Side-chain swaps in a minibinder against Orphan protein

The target was Orphan protein: MSEIQFLNVDLELESKHDISALVEDLKRNAVVLHYDKDDYRELARIESSAEVTSPNKAINHLCELIESCSKAALKQWLGCKKRTFDIGFTSGTSPKCYSQAIDVDTLLRISAIGAGIEITLYPIEK

The starting binder was: MKKAKLINVQTKEVVEFEAKDEDDAQRLVNEHGNKLQAKSPYPIHFRVIFDGKRFLLKQAKKPDGTYLYVLVEIR

Here is the predicted structure of the unmutated complex.
């Protein structure tokens, strides 16, 4: 029987411009999973460094980090073409009903910083 | 068999292992990652290099205190 588990929230960033100040500010209190540059864009994926047990907690932590960034970092944030909280779960059959909530205050916070939400399900057999 | 490198992002320590393919690597990283994580009071974050590809490991702490690791290719 395969279990459904929350796999943290990743902040996904894509920009045609430099985001190094933003990434530098975020990495002080978050884990930079990767930060890649090529001729066309900069990409980053960042997770909360705290042990979070729900999307709501993870997103609130990441929002706090964004809200407290330097002016240079916030300018880079606003210039990103992708700013997305990617909520990860393993897929599975147990429990038969699995729920995780994002409360209204968190939704307002996400909207206020101009971010979106994605949900990604990962095969559990891997 | 192909060589894989499991890299602690913080310390740069490397554990090498061999895997047949990505499915086998996925299984083996859970074994190796938990062995290393058991020795650390802090969550370890990992990268993997296998078969010319780079991966990050997404992770979740399970109720029994061990971790689930999932290979996610970078790019």
């Amino acid at each position: 029987m395969s279990e459904i588990q929350f796999l943290n929230v990743d902040l996904e960033l894509e920009s045609k411009h430099d985001i190094s100040a933003l990434v530098e500010d975020l990495k002080r209190n978050a884990v930079v999973l990767h930060y890649d540059k090529d001729d066309y864009r900069e990409l980053a994926r960042i997770e909360s460094s705290a042990e979070v047990t729900s999307p709501n907690k993870a997103i609130n932590h990441l929002c706090e980090l964004i809200e407290s960034c330097s002016k240079a970092a916030l300018k880079q944030w606003l210039g990103c073409k992708k700013r997305t909280f990617d909520i990860g779960f393993t897929s599975g059959t147990s429990p038969k009903c699995y729920s995780q909530a994002i409360d209204v205050d968190t939704l307002l916070r996400i909207s206020a910083i101009g971010a979106g939400i994605e949900i990604t399900l990962y095969p559990i057999e891997k | 068999m192909k060589k894989a490198k499991l890299i602690n992002v913080q310390t740069k320590e490397v554990v090498e292992f061999e895997a047949k393919d990505e499915d086998d690597a996925q299984r083996l990283v859970n074994e190796h990652g938990n062995k290393l994580q058991a020795k650390s009071p802090y969550p370890i974050h990992f990268r993997v290099i296998f078969d010319g590809k780079r991966f990050l490991l997404k992770q979740a702490k399970k109720p029994d205190g061990t971790y689930l690791y999932v290979l996610v290719e970078i790019r």

All structures and effects on binding described here came from computational prediction, and none from laboratory measurement.

The first mutant, P63Q/V72R, was computed against the starting design and came out negative for binding. In the binder, loop residue Pro63 had grazed target Gln5, and Val72 on strand 5 had rested against target Tyr122. The mutant could not be placed reliably on the target, so no new contacts explained the loss. The starting design remained the incumbent, the best so far and the basis for further swaps.

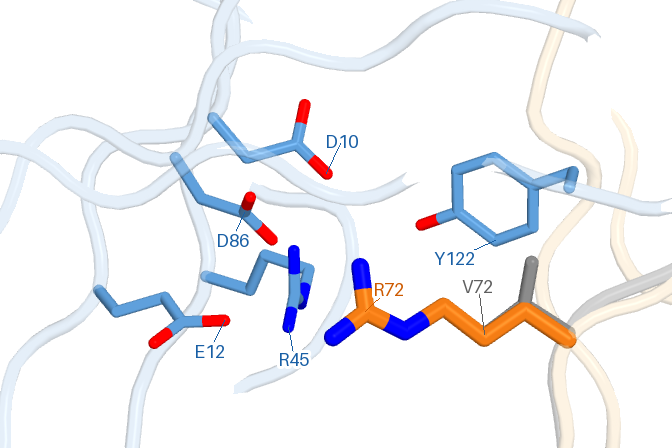
V72R overlaid on the earlier pose, with the old side chain gray, the new one orange and target residues, including Arg45, Asp86 and Tyr122, blue. These views use one predicted model apiece and draw its polar contacts as dashes; the text follows the consensus of the predictions, so the two can differ.

The binder bearing L56V/A60R was predicted to stick about as well as the incumbent, which stayed. On strand 4, Val56 kept leucine's contact with target Leu33 and added His34, while Arg60 kept alanine's contact with target Leu7 and hydrogen-bonded to the backbone of Phe6. Binder Lys58 lost its salt bridge to target Glu47, perhaps offsetting these additions.

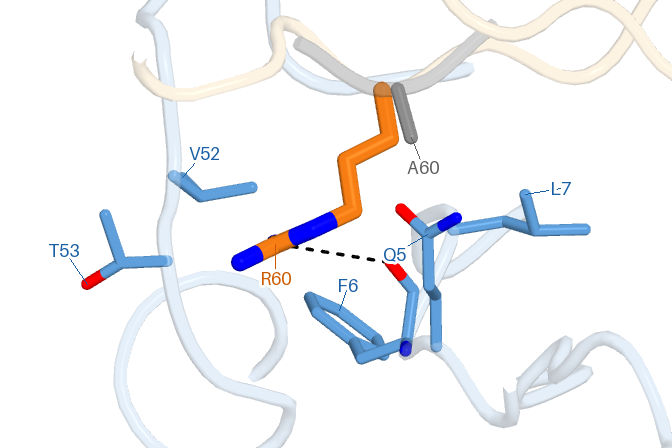
A60R beside target Gln5, Phe6 and Leu7.

For modelled binding, D23Q/R75M was neutral and was not kept. Binder Asp23 in helix 1 and Arg75 in a loop had only brushed target Lys126 and Asp36, respectively, and neither replacement found a steady partner. Such marginal contacts probably contributed little.

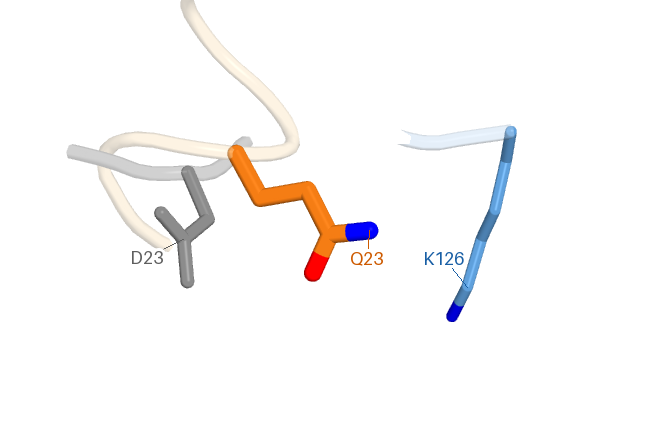
D23Q with target Lys126.

With L56V/V72R in the binder, the complex was expected to be far more stable, and this mutant became the incumbent. Val56 still lay against target Leu33. Arg72 preserved valine's packing on target Tyr122 while adding a salt bridge to Asp86 and hydrogen bonds to Thr120 and Tyr122. This network plausibly outweighed repulsion from nearby target Arg45. Yet V72R had fared worse alongside P63Q, with Leu56 still present, so its value appeared to depend on context, and the gain belonged to the pair.

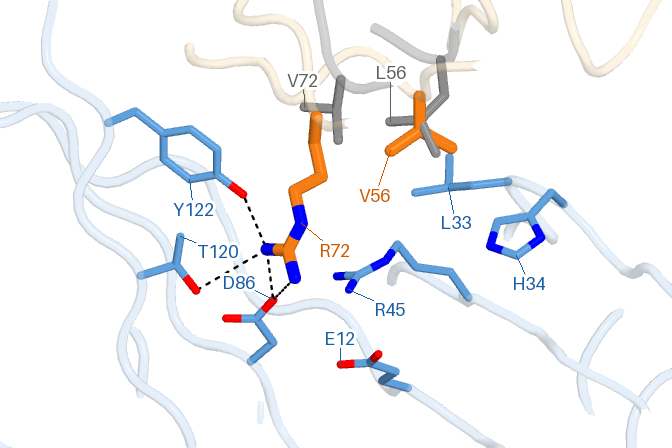
L56V/V72R among target Leu33, Arg45, Asp86, Thr120 and Tyr122.

In silico, the affinity of Q59R/A60R declined sharply relative to the incumbent. On binder strand 4, position 59 stayed at the fringe of target Leu7, whereas Arg60 reached beyond the old alanine to hydrogen-bond with the target backbone at Phe6 and Val52. Binder His45 lost its packing on target Leu33, but the contacts did not explain so large a decline.

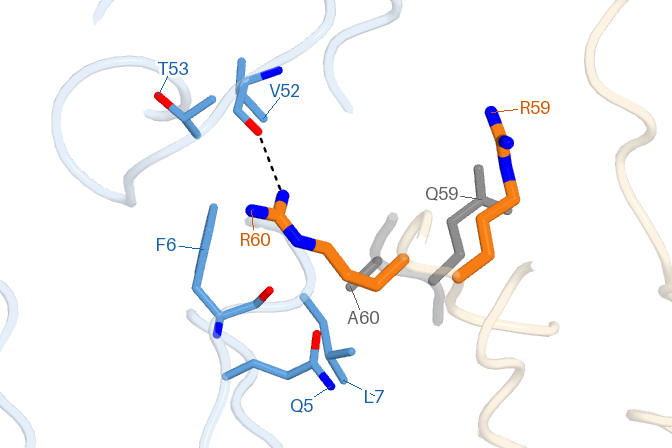
Q59R/A60R near target Phe6, Leu7 and Val52.

Computed against the incumbent, Q26K/V70I was positive for binding, and both swaps were carried forward. In helix 1, Gln26 had skimmed target Ile124, and Lys26 had no lasting contact. On strand 5, Val70 had touched target Leu7, Tyr122 and Ile124, whereas Ile70 packed only on Tyr122. Binder Lys61 gained a backbone hydrogen bond to target Gln5, although Ala60 and Lys58 lost some packing. A subtle reseating may have helped, but neither swap was tested alone.

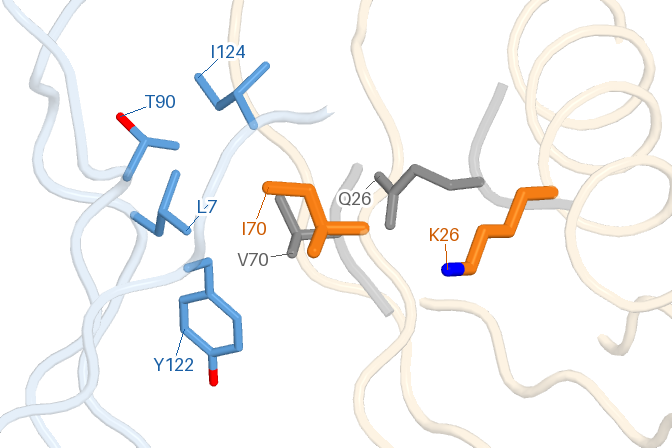
Q26K/V70I with target Leu7, Tyr122 and Ile124.

The binder carrying K61D/I70A was predicted to stick far worse than the incumbent. It adopted a different pose, in which Asp61 on strand 4 lacked the backbone bond to target Gln5 and merely grazed Arg41, and Ala70 met target Leu33 instead of Tyr122. Reversing a charge while shrinking a hydrophobic side chain may have removed support for the earlier arrangement.

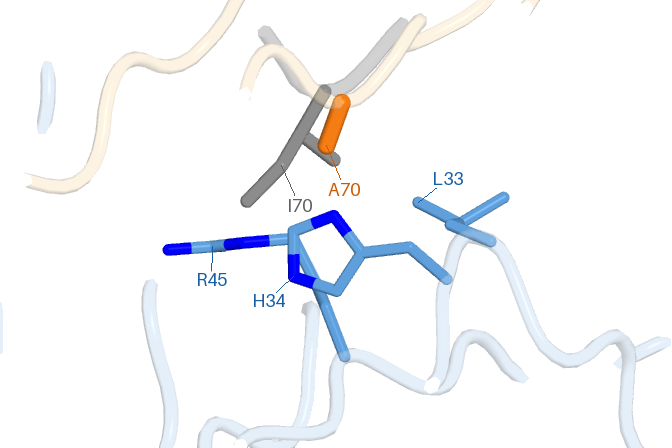
I70A near target Leu33, His34 and Arg45, with the old binder overlaid on the new pose.

For predicted binding, H45Y/I74K was strongly detrimental. Both positions lay in binder loops. Tyr45 covered target Val31 and Leu33 as histidine had, but lost the hydrogen bond to Glu47. Lys74 retained isoleucine's contact with target His34 and added a salt bridge to Asp36. That bridge apparently could not offset the losses, which included the bond from binder Lys61 to target Gln5.

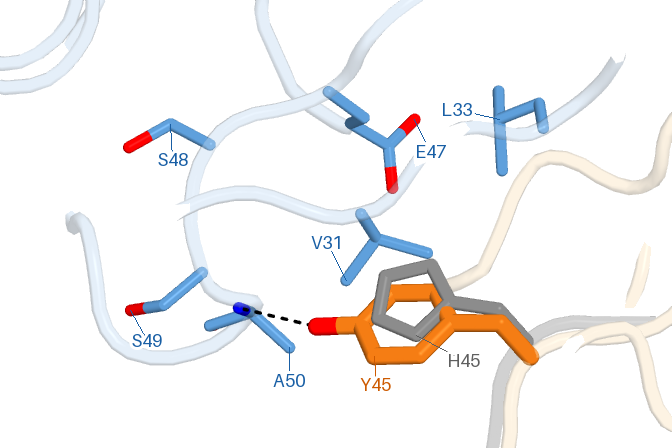
H45Y beside target Val31, Leu33 and Glu47.

Once the binder acquired H45N/R47W, the modelled complex was much less stable. Asn45 kept the packing on target Val31 and Leu33 but not the bond to Glu47. On strand 3, Trp47 bonded to the backbone of target Leu33 as arginine had. Binder Lys61 again lost its bond to target Gln5. Both replacements of His45 thus suggested that histidine suited this spot by combining packing with a well-placed hydrogen bond.

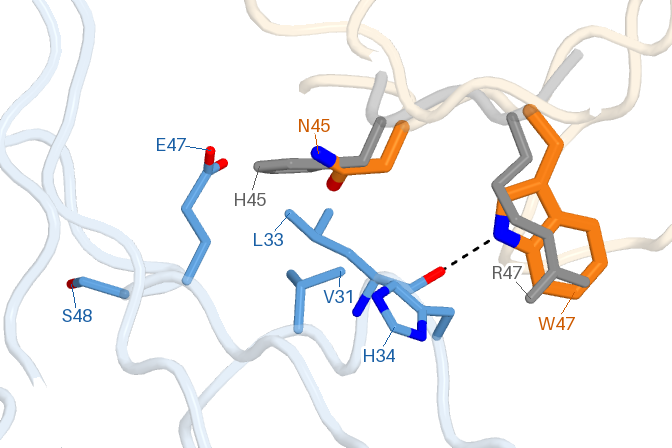
H45N/R47W with target Val31, Leu33, His34 and Glu47.

The computed affinity of R54H/K61E fell far below the incumbent's. On strand 4, the shorter, largely neutral His54 gave up arginine's salt bridge to target Asp36. Glu61 lost the backbone bond to target Gln5 and only brushed Arg41 as the pose shifted. Either loss could have mattered.

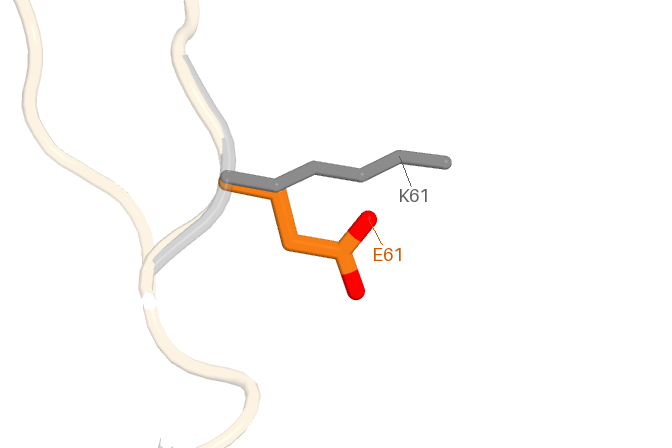
K61E, with the old binder overlaid on the new pose and no target residue near enough to draw.

A60E/K61L, computed against the incumbent, was strongly negative for binding. Binder Ala60 had sat lightly against target Gln5, Leu7 and Thr90, next to the backbone bond made by Lys61. No dependable pose emerged for the mutant, so a poor fit of the larger, charged glutamate remained only a possibility.

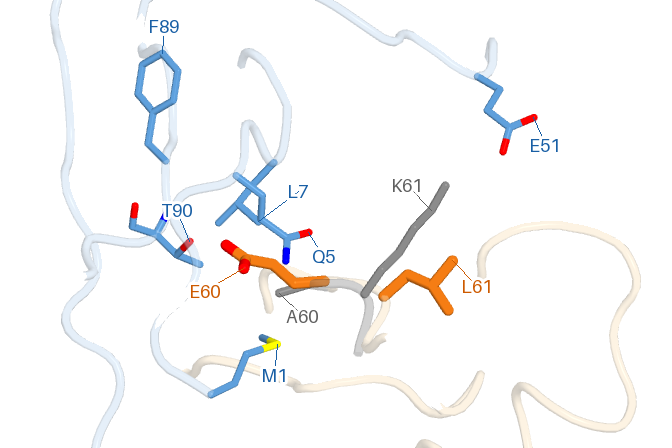
A60E/K61L overlaid on the earlier pose, near target Gln5, Leu7 and Thr90.

The binder with K58R/L68V was expected to hold the target far more weakly than the incumbent. Lys58 had packed against target Leu7 and Tyr122 while forming salt bridges to Asp10 and Glu47, and Leu68 on strand 5 had leaned on target Ile124. The mutant's placement was uncertain. Since both swaps preserved chemical class, side-chain shape or reach probably mattered at one or both sites.

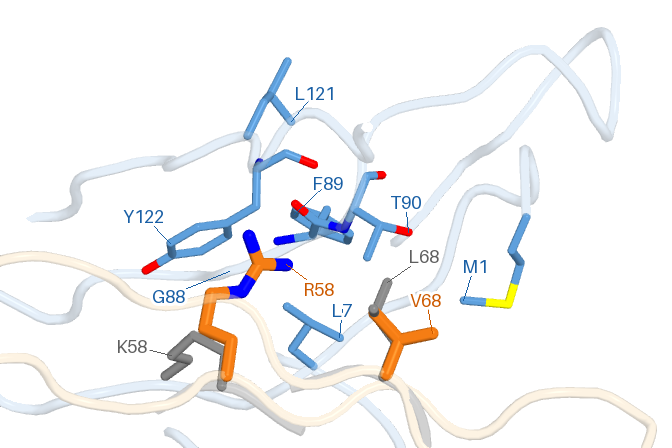
K58R/L68V overlaid on the earlier pose, near target Leu7, Thr90 and Tyr122.

For modelled binding, P63K/I70Y was detrimental. Binder Pro63 had scarcely reached target Met1, whereas Lys63 formed a salt bridge with Glu3. Tyr70 kept isoleucine's contact with target Tyr122 and added Thr90. Further salt bridges appeared, but binder His45 lost its bond to target Glu47, and binder Gln10 and Leu68 lost their packing. The new contacts seemed a poor exchange for the old.

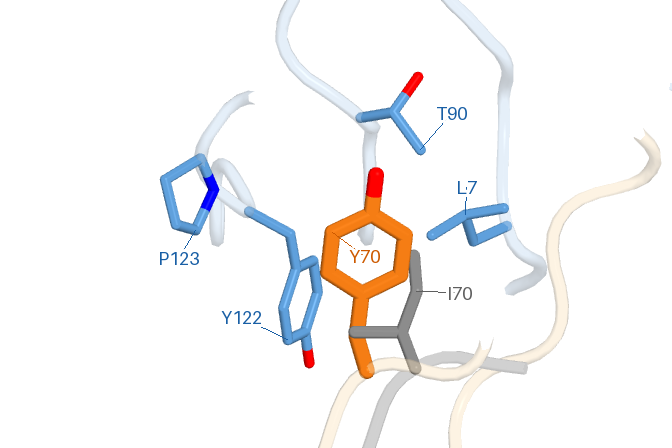
I70Y beside target Leu7, Thr90 and Tyr122.

With V56L/I70V restoring two starting residues, the complex was predicted to be far less stable. Binder Leu56 touched target His34 as well as Leu33, and Val70, like isoleucine, rested on target Tyr122. These contacts did not account for the drop, but the result supported keeping Val56 and Ile70 together.

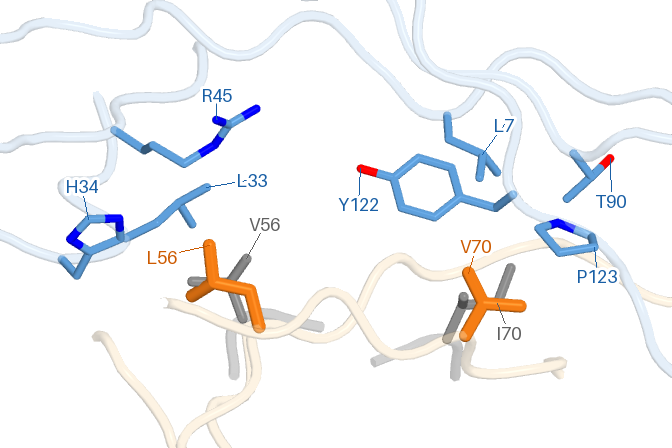
V56L/I70V with target Leu33, His34 and Tyr122.

In silico, the affinity of K61V/I74A dropped steeply from the incumbent's. Binder Val61 kept the backbone bond to target Gln5, and Ala74 still touched target His34. The unchanged partners left the result unexplained, though the loss of positive charge or of hydrophobic surface may have contributed.

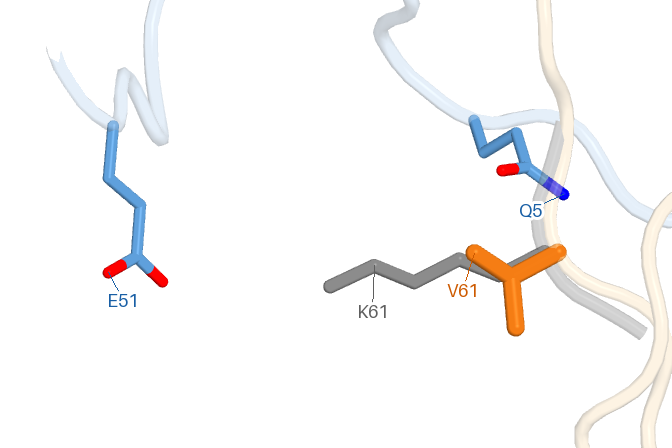
K61V near target Gln5 and Glu51.

The computed comparison of K58L/A60Q with the incumbent was strongly negative for binding. The mutant had no reliable pose, so its contacts were unknown. Leucine could not have reproduced the salt bridges from binder Lys58 to target Asp10 and Glu47, a plausible cost, although glutamine also added bulk where alanine had lain near target Leu7.

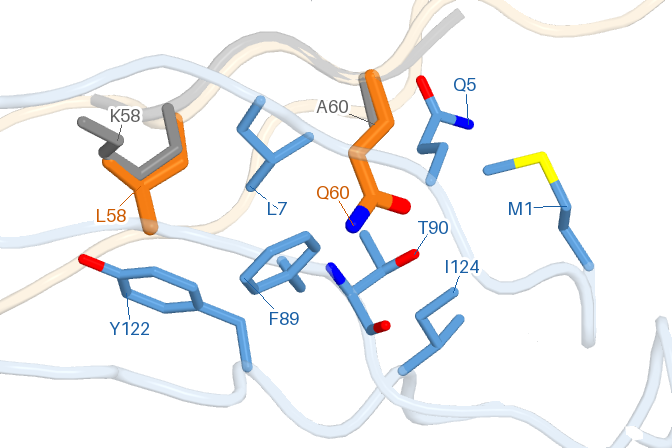
K58L/A60Q overlaid on the earlier pose, near target Gln5, Leu7 and Tyr122.

The binder bearing V56W/R72P was modelled as sticking far worse than the incumbent. Trp56 spread beyond target Leu33 onto Asp10, His34 and Arg45. Pro72 still met target Tyr122 but lost arginine's salt bridge and hydrogen bonds. The extra packing probably could not replace that network, and proline, which lacks a backbone amide hydrogen, may also have disturbed strand 5.

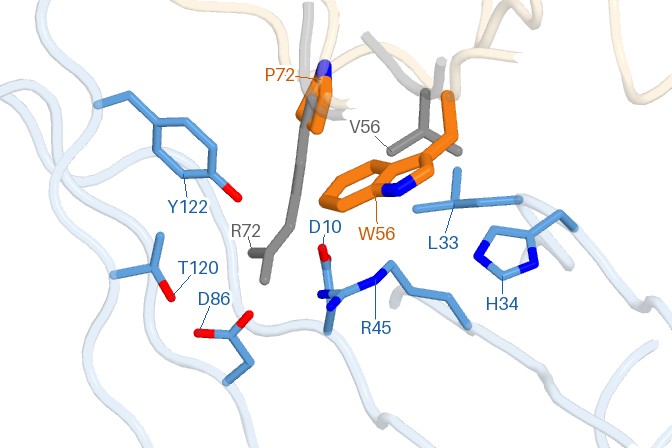
V56W/R72P among target Leu33, Arg45, Asp86 and Tyr122.

Given I70R/I74T, the complex was expected to be much less stable. The binder's isoleucines had lain against the rings of target Tyr122 and His34, respectively, and the mutant could not be positioned with confidence. Charged or polar replacements may have suited these packing sites poorly.

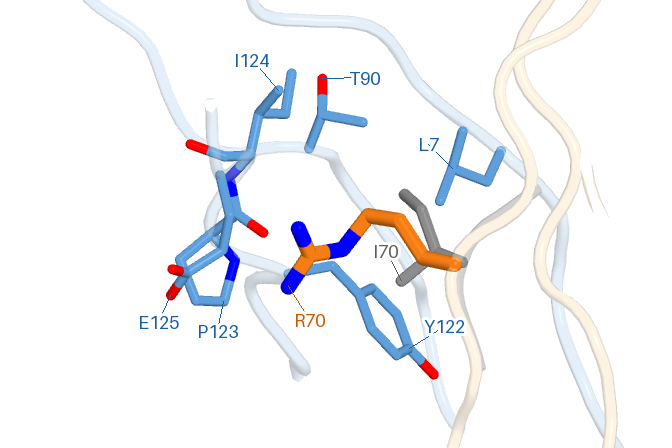
I70R overlaid on the earlier pose, near target Leu7, Tyr122 and Ile124.

The best design overall carried Q26K/L56V/V70I/V72R, had a confidently modelled interface, and was predicted to bind far better than the start.

Its sequence was: MKKAKLINVQTKEVVEFEAKDEDDAKRLVNEHGNKLQAKSPYPIHFRVIFDGKRFVLKQAKKPDGTYLYILREIR

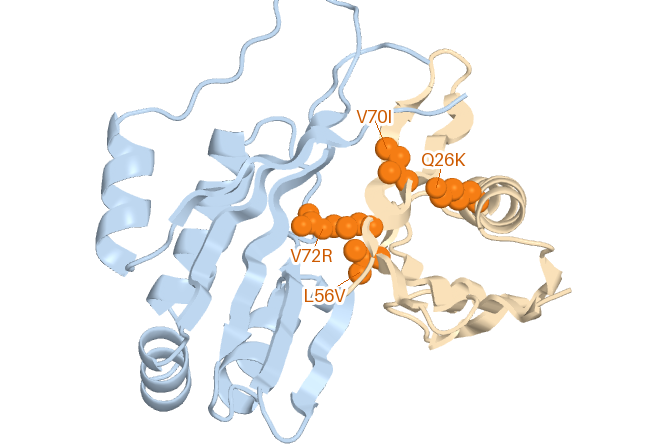
The final complex, with the target pale blue, the binder pale orange and the side chains of Q26K/L56V/V70I/V72R as orange spheres.

The predictions favored a binder that met the target's strands with aliphatic packing and well-placed positive charges. Lys58 paired with target Asp10 and Glu47, Arg54 with target Asp36, and Arg72 with target Asp86, Thr120 and Tyr122. Moderately sized hydrophobic side chains supplied the packing: Val56 on target Leu33, Leu68 on target Ile124, Ile70 on target Tyr122 and Ile74 on target His34. Hydrogen bonds ran from binder His45 to target Glu47, from Arg47 to the backbone of target Leu33, and from the backbone of Lys61 to target Gln5.

Although every swap came paired with another, the predictions argued against replacing binder His45, Lys58 or Lys61, putting proline at 72, or making position 70 smaller, aromatic or charged. Enlarging Ala60 never accompanied a gain, and new contacts were generally not favored when established ones were lost in exchange.